Antibody variants against a DUF960 protein

The target is a DUF960 domain-containing protein from Bacillales.

Target sequence: MFEPNKLFYMTRAIAEELPVEHQQFIVQYILKHHQQLTDYLQIFEFYIEDDQQWFIQRQEEPERETTIFVELTTARPIERKVWIMDQVDHVMMLFPEDY

Starting antibody Fv, numbered sequentially along each chain: VH: QVQLVQSGAEVKKPGSSVKVSCKASGYTYSIGVISWVRQAPGQGLEYLGIIFSIDGETNYNEKFKGRVTITADKSTSTAYMELSSLRSEDTAVYYCARNYRRKNEPPGIMAVWGQGTMVTVSS VL: DVVMTQSPLSLPVTLGQPASISCRSSQSVDDIEDMSRLYWFQQRPGQSPRRLIYEISNRDSGVPDRFSGSGSGTDFTLKISRVEAEDVGVYYCMQKRKMQLTFGQGTKLEIK

Computed backbone of the complex, before any changes:
Amino acid sequence: MFEPNKLFYMTRAIAEELPVEHQQFIVQYILKHHQQLTDYLQIFEFYIEDDQQWFIQRQEEPERETTIFVELTTARPIERKVWIMDQVDHVMMLFPEDY
Amino acid sequence: QVQLVQSGAEVKKPGSSVKVSCKASGYTYSIGVISWVRQAPGQGLEYLGIIFSIDGETNYNEKFKGRVTITADKSTSTAYMELSSLRSEDTAVYYCARNYRRKNEPPGIMAVWGQGTMVTVSS
Amino acid sequence: DVVMTQSPLSLPVTLGQPASISCRSSQSVDDIEDMSRLYWFQQRPGQSPRRLIYEISNRDSGVPDRFSGSGSGTDFTLKISRVEAEDVGVYYCMQKRKMQLTFGQGTKLEIK
């Protein structure tokens, strides 16, 4: 799942509302860790702690949770949940409400 | 392989509520993503709602919003659907269905179905 | 508010002959940016529904290759190349578009 040669697509809402820098950190995380991503649904929860950007990556089965510091250079920190789903022939980035 | 086992048949009076359970068993992982669907006697399938157990996100068919509540208990690998203010038109078989979530399994919605729970609403 | 319309609603077929079931949506349900996809389910008499086809044309594990799905946009088709006795039941298309899931009315397949 999440093989590096899969095309990445996004919902219209992601394209309009999620800063490109945040999108890129998700894509980079997936490319680096794809062999450990074994559930079709991956959750990236962006949160702010001490005025700095973090995300928690989670999958349910098998349970995996990682916390990553996001070193932003241009975008401002946000609090937002983002889903990444493997759709067999492509990978999709979406907000939960886009499902 | 995951199997979904639902609670037994129920007979209810109008105005009451019913809570149907759906347990993942067999080579059980987590309850995962569960959809609920009903089928009135002799009728087609009707979607009620969905829950993503990992983070508690839900979506409901607008027709039932306000009367249906879907929950999950990760510790027991069980999802629940509660329908309130029951009417005779709510007499149906209630199904749960789970997405597949692993490599080499077909992706997408409602891949595995429970056996169904008959709910009869009569005075 | 996507409406799914199946035809025919009743489909008597001679054993060994092909069958074709049409599903039409009131809006496009083949749009990646809207997370829209189409699915097919089979419900044999007295049984729970079973997914046959996911994402328009992909057969689920254990589904015979005589079943095929096709279509795009608003028009979709489930075909059975050679109907067998075990194929008796009701077939449903279902769309998923954002936070809405809608089934067609069902097509009852019978052996005549």

All structures and binding outcomes here are computed predictions, with no measurements behind them.

Round 1. The edits are VL p.Arg37Leu/p.Lys96Ile. The arginine grazes target His90, and the lysine rests against target Tyr99. With the binder so modified, predicted affinity falls, and the start remains the running best. VL Leu37 just reaches target Gln87, VL Ile96 keeps the tyrosine contact, and VH Arg101 loses a backbone hydrogen bond to target Tyr40. Removing two positive charges may be costly against an acidic target, but this pair cannot show which matters.

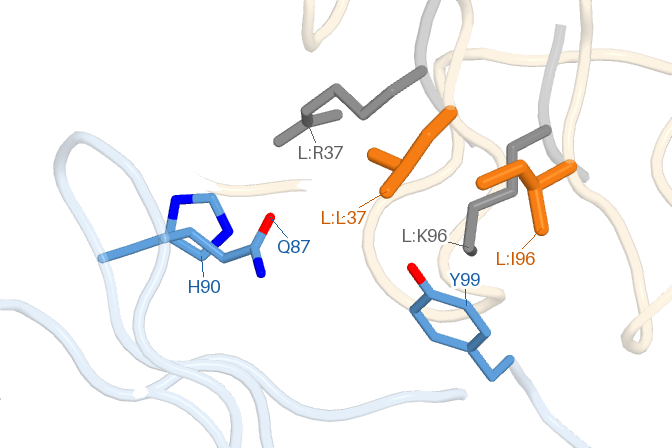
VL p.Arg37Leu/p.Lys96Ile, with old side chains gray, new ones orange, and target Gln87, His90 and Tyr99 blue. Each close-up shows one of several predicted models, with close polar atoms joined by dashes; the text counts only contacts that most of the models share.

Round 2. VH p.Ile54Lys/p.Gly108Val replaces a CDR-H2 isoleucine lying against target Ile43, Arg58, Gln59 and Glu60, and a CDR-H3 glycine with no lasting contact. With these edits applied, predicted binding is reduced, and both are dropped. VH Lys54 forms salt bridges with target Asp39 and Glu60 but leaves Ile43, while VH Val108 finds no partner. The new charge pairs may not repay the lost hydrophobic packing and a broken hydrogen bond from VH Ser53 to target Glu60.

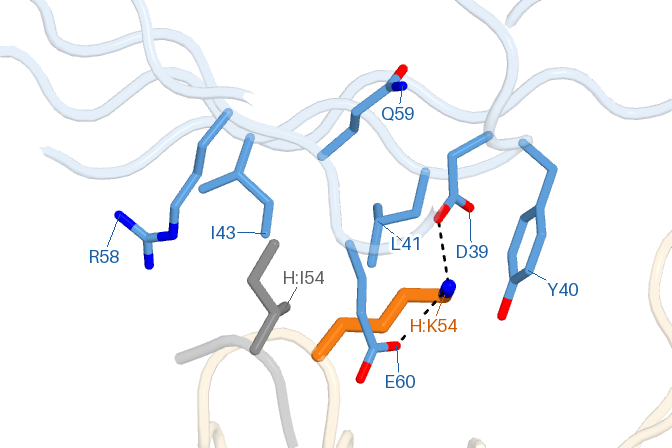
VH p.Ile54Lys with target Asp39, Ile43, Glu60 and their neighbours.

Round 3. VH p.Phe52Gly changes a CDR-H2 residue that meets target Leu41, Trp83 and Tyr99. Here is what the edit does: it lowers predicted affinity sharply, so phenylalanine stays. No reliable bound arrangement emerges from which to read new contacts. Glycine probably leaves this hydrophobic patch uncovered and may loosen the loop.

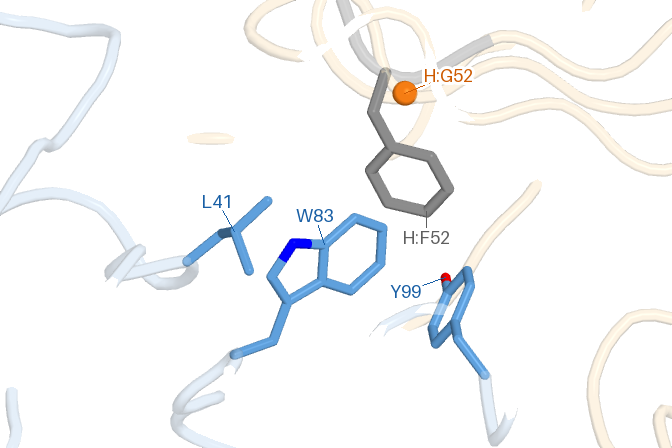
VH p.Phe52Gly with target Leu41, Trp83 and Tyr99.

Round 4. VH p.Ser30Thr alters a CDR-H1 serine that touches target Glu60 and hydrogen-bonds through its backbone to Glu61. Under this variant, the interaction is predicted to be essentially unaffected, and serine is retained. Threonine contacts both glutamates and hydrogen-bonds to Glu60, suggesting that either small hydroxyl side chain serves.

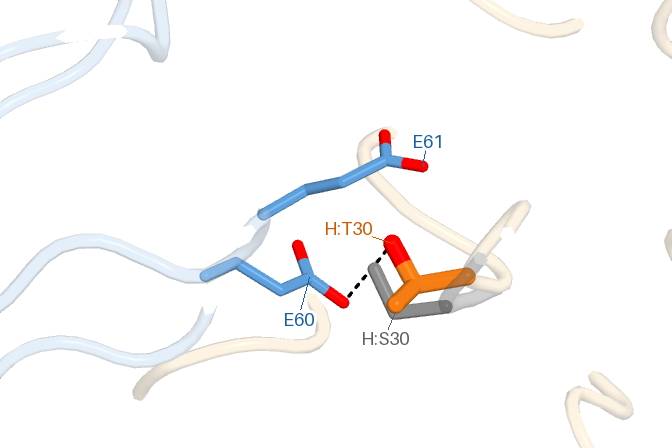
VH p.Ser30Thr beside target Glu60 and Glu61.

Round 5. The entry is VH p.Ser30His/p.Asn99Ile, changing that same serine and a CDR-H3 asparagine that brushes target Tyr99. The predicted verdict is an impaired binder, which is set aside. VH His30 contacts target Glu60, Glu61 and Glu63, and VH Ile99 meets target Tyr40. However, VH Arg98 and Arg102 lose their salt bridges to target Glu61, which may outweigh the added packing.

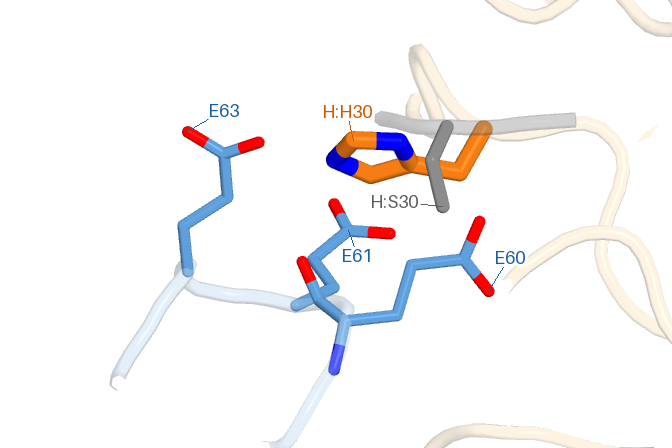
VH p.Ser30His beside target Glu60, Glu61 and Glu63.

Round 6. VH p.Asn99Glu changes only the asparagine at the edge of target Tyr99. Through this edit, predicted affinity rises, and the variant becomes the running best. VH Glu99 lies against target Tyr40 and hydrogen-bonds to target Tyr99. Glutamate's extra reach and hydrogen-bond-accepting carboxylate plausibly suit these tyrosines, even though some contacts elsewhere are lost.

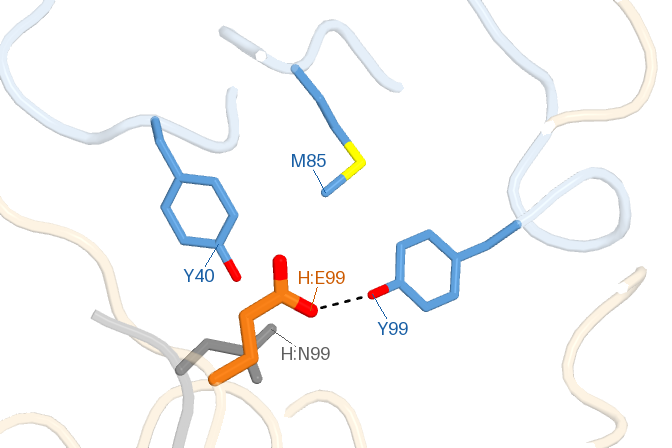
VH p.Asn99Glu with target Tyr40, Met85 and Tyr99.

Round 7. VL p.Lys96Ile now comes alone, replacing a CDR-L3 lysine that rests on target Tyr99 and hydrogen-bonds to its backbone. With it applied, predicted binding is roughly maintained, and the running best keeps lysine. Isoleucine still covers the tyrosine, so the charge seems dispensable. This points toward VL p.Arg37Leu as the liability in round 1, although the backgrounds differ.

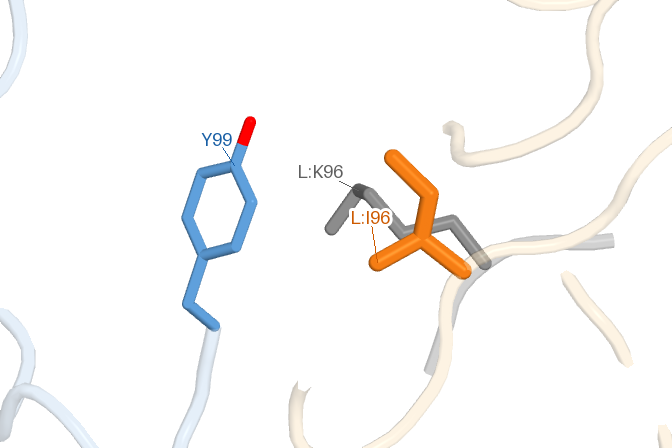
VL p.Lys96Ile beside target Tyr99.

Round 8. The edits are VH p.Glu57Val/VL p.Leu101Phe. The CDR-H2 glutamate forms a salt bridge with target Lys81 and touches Trp83 and Pro96; the CDR-L3 leucine has no stable contact. Together they raise predicted affinity, and both carry forward. VH Val57 keeps contact with target Trp83, while VL Phe101 skims target Tyr99. A nonpolar neighbour may suit the tryptophan better, or phenylalanine may support nearby loops, but neither edit is tested alone.

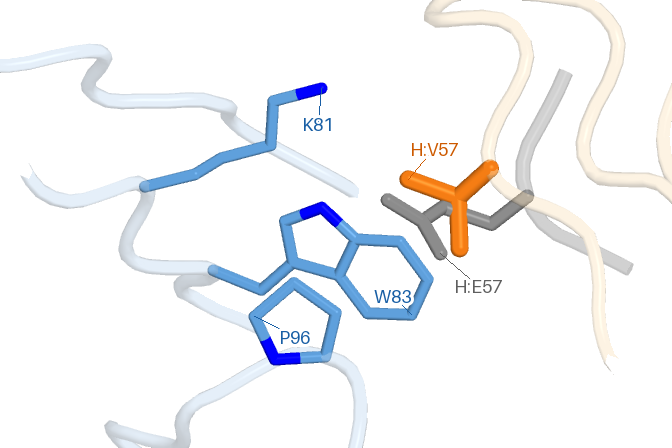
VH p.Glu57Val with target Lys81, Trp83 and Pro96.

Round 9. VL p.Met35Leu/p.Met99Gly replaces a CDR-L1 methionine on target Met92, Leu94 and Tyr99, and a CDR-L3 methionine on target Trp83, Glu97 and Tyr99. Under this variant, the interaction is predicted to be disfavoured, so both methionines stay. VL Leu35 holds target Met92 and Leu94 but misses the tyrosine, and VL Gly99 keeps only a backbone hydrogen bond to it. Thinner packing around the target's aromatic residues is the likely cost.

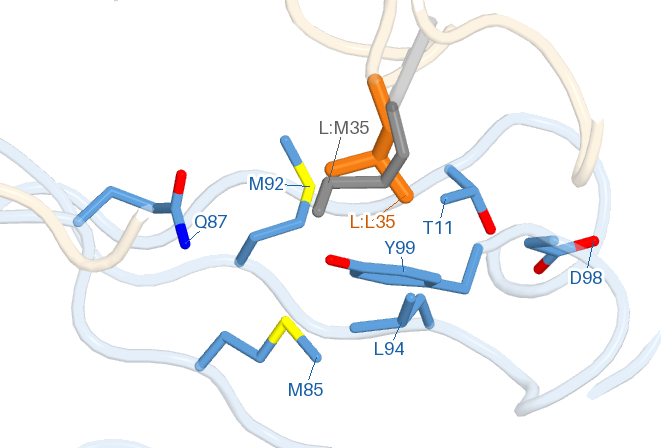
VL p.Met35Leu with target Met92, Leu94, Tyr99 and their neighbours.

Round 10. The entry is VH p.Asp55Tyr/VL p.Met35Ile. The CDR-H2 aspartate touches target Ile43, pairs with Lys81 and hydrogen-bonds to Trp83; the methionine covers target Met92, Leu94 and Tyr99. The predicted verdict is a severely impaired binder, and neither edit is kept. The complex cannot be modelled with confidence. Exchanging a small, paired acid for a bulky ring could explain this, though the branched isoleucine may contribute.

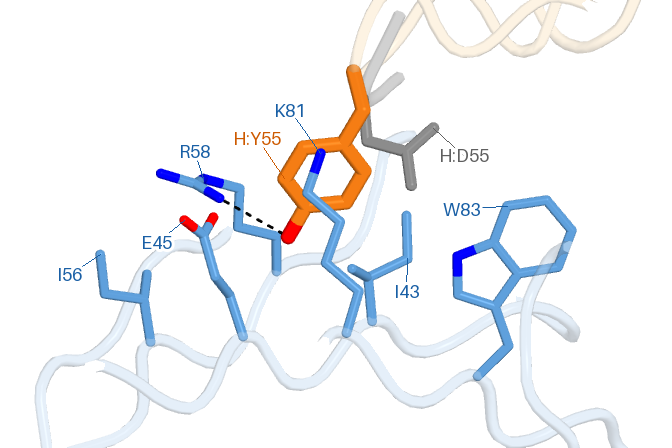
VH p.Asp55Tyr among target residues including Ile43, Lys81 and Trp83.

Round 11. VH p.Glu99Tyr/VL p.Ile32Asn replaces the glutamate, which now touches and hydrogen-bonds to target Tyr40, and a CDR-L1 isoleucine on target Tyr9. With the binder so modified, predicted affinity falls steeply, and the running best stands. VH Tyr99 meets target Tyr40 without the hydrogen bond, VL Asn32 leaves target Tyr9, and VH Arg101 loses salt bridges to target Asp39 and Glu60. Both polar and hydrophobic losses may matter.

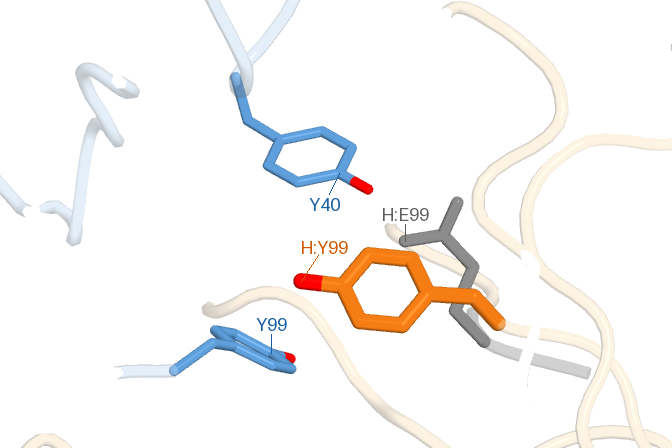
VH p.Glu99Tyr with target Tyr40 and Tyr99.

Round 12. VH p.Ile54Val/VL p.Glu33Asp shortens the isoleucine on target Ile43, Gln59 and Glu60, and a CDR-L1 glutamate grazing target Met10, Thr11 and Arg12. With these edits applied, predicted binding is enhanced, giving a new running best. VH Val54 keeps the same partners, VL Asp33 stays peripheral, and VH Phe52 regains target Leu41. The smaller valine may let CDR-H2 settle closer, but the contacts do not clearly explain the gain.

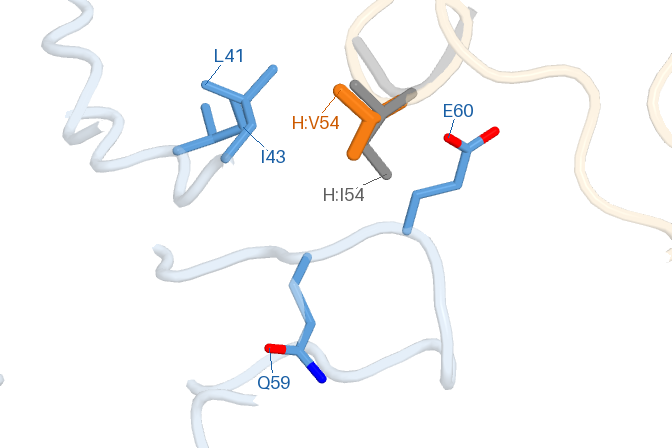
VH p.Ile54Val with target Leu41, Ile43, Gln59 and Glu60.

Round 13. VL p.Asp33Leu/p.Phe101Tyr changes two residues in glancing contact, the aspartate with target Met10, Thr11 and Met92 and the phenylalanine with target Tyr99. The pair lowers predicted affinity and is dropped. VL Leu33 gains target Tyr9, while VL Tyr101 remains marginal. VH Pro106, Pro107 and Ile109 lose their packing against target Val88, Tyr40 and Tyr99, respectively, suggesting an indirect cost in CDR-H3.

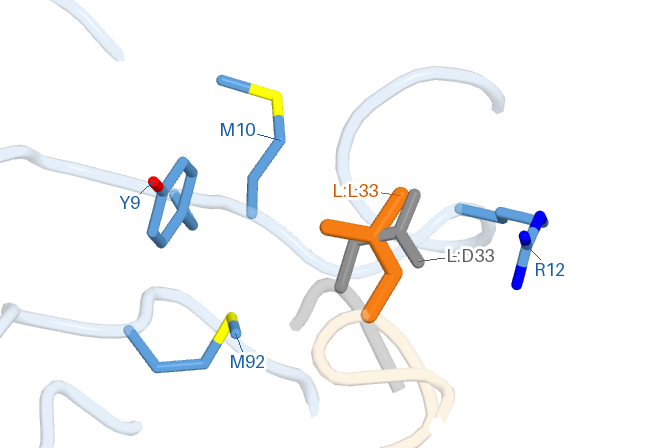
VL p.Asp33Leu with target Tyr9, Met10, Arg12 and Met92.

Round 14. VH p.Val54Trp/VL p.Arg97Ile replaces the valine on target Ile43, Gln59 and Glu60, and a CDR-L3 arginine that scarcely reaches target Tyr99. Under this variant, the interaction is predicted to be strongly disfavoured, and neither edit is kept. VH Trp54 contacts target Leu41, Ile43 and Glu60, but VH Gly32 and Ser53 lose their hydrogen bonds to that glutamate. The large ring probably displaces its neighbours, though the VL edit may share responsibility.

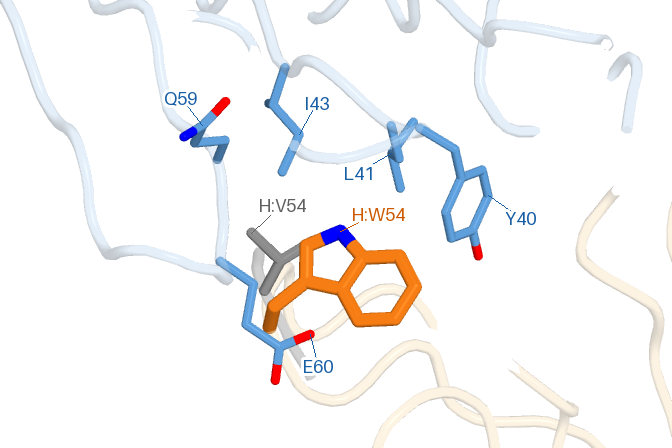
VH p.Val54Trp with target Tyr40, Leu41, Ile43, Gln59 and Glu60.

Round 15. The entry is VL p.Lys96Ala, at the lysine that lies along target Tyr99 and bonds to its backbone. The predicted verdict is a greatly impaired binder, so lysine stays. Alanine hardly reaches the tyrosine. Since isoleucine is tolerated in round 7, side-chain bulk appears to matter more here than charge.

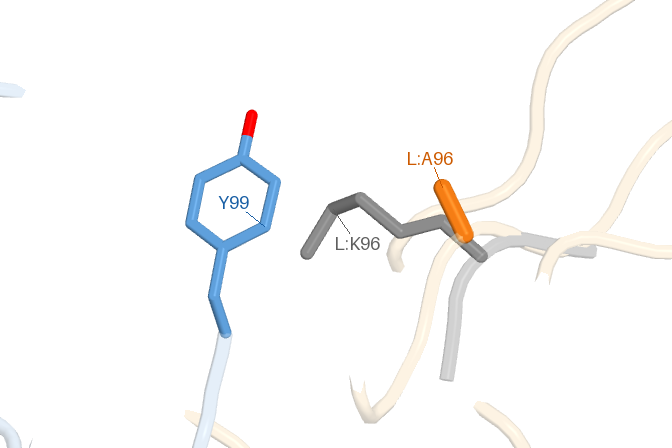
VL p.Lys96Ala beside target Tyr99.

The overall best is the round 12 design, predicted to bind far better than the start. It carries VH p.Ile54Val/p.Glu57Val/p.Asn99Glu and VL p.Glu33Asp/p.Leu101Phe.

Final sequence: VH: QVQLVQSGAEVKKPGSSVKVSCKASGYTYSIGVISWVRQAPGQGLEYLGIIFSVDGVTNYNEKFKGRVTITADKSTSTAYMELSSLRSEDTAVYYCAREYRRKNEPPGIMAVWGQGTMVTVSS VL: DVVMTQSPLSLPVTLGQPASISCRSSQSVDDIDDMSRLYWFQQRPGQSPRRLIYEISNRDSGVPDRFSGSGSGTDFTLKISRVEAEDVGVYYCMQKRKMQFTFGQGTKLEIK

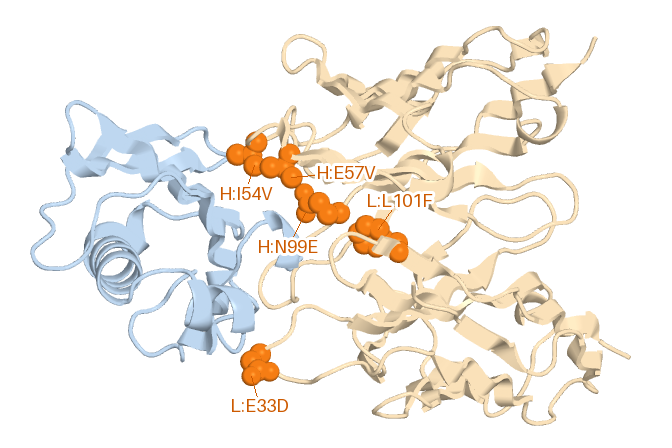
The final complex, with the target pale blue, the binder pale orange and side chains that differ from the start as orange spheres.

Against this target, the predictions favour hydrophobic cover for its Leu41, Trp83 and Tyr99. The clearest evidence supports an aromatic ring at VH 52 and a substantial side chain, lysine or isoleucine, at VL 96. Paired edits suggest keeping methionines at VL 35 and 99 and compact valines at VH 54 and 57.

Around that patch, they favour well-placed polar groups: glutamate at VH 99 for target Tyr40, serine or threonine at VH 30 for target Glu60 and Glu61, and probably aspartate at VH 55 for target Lys81 and Trp83. They argue against cutting packing residues down to glycine or alanine and, less certainly, against lysine at VH 54 or large rings at VH 54, 55 and 99.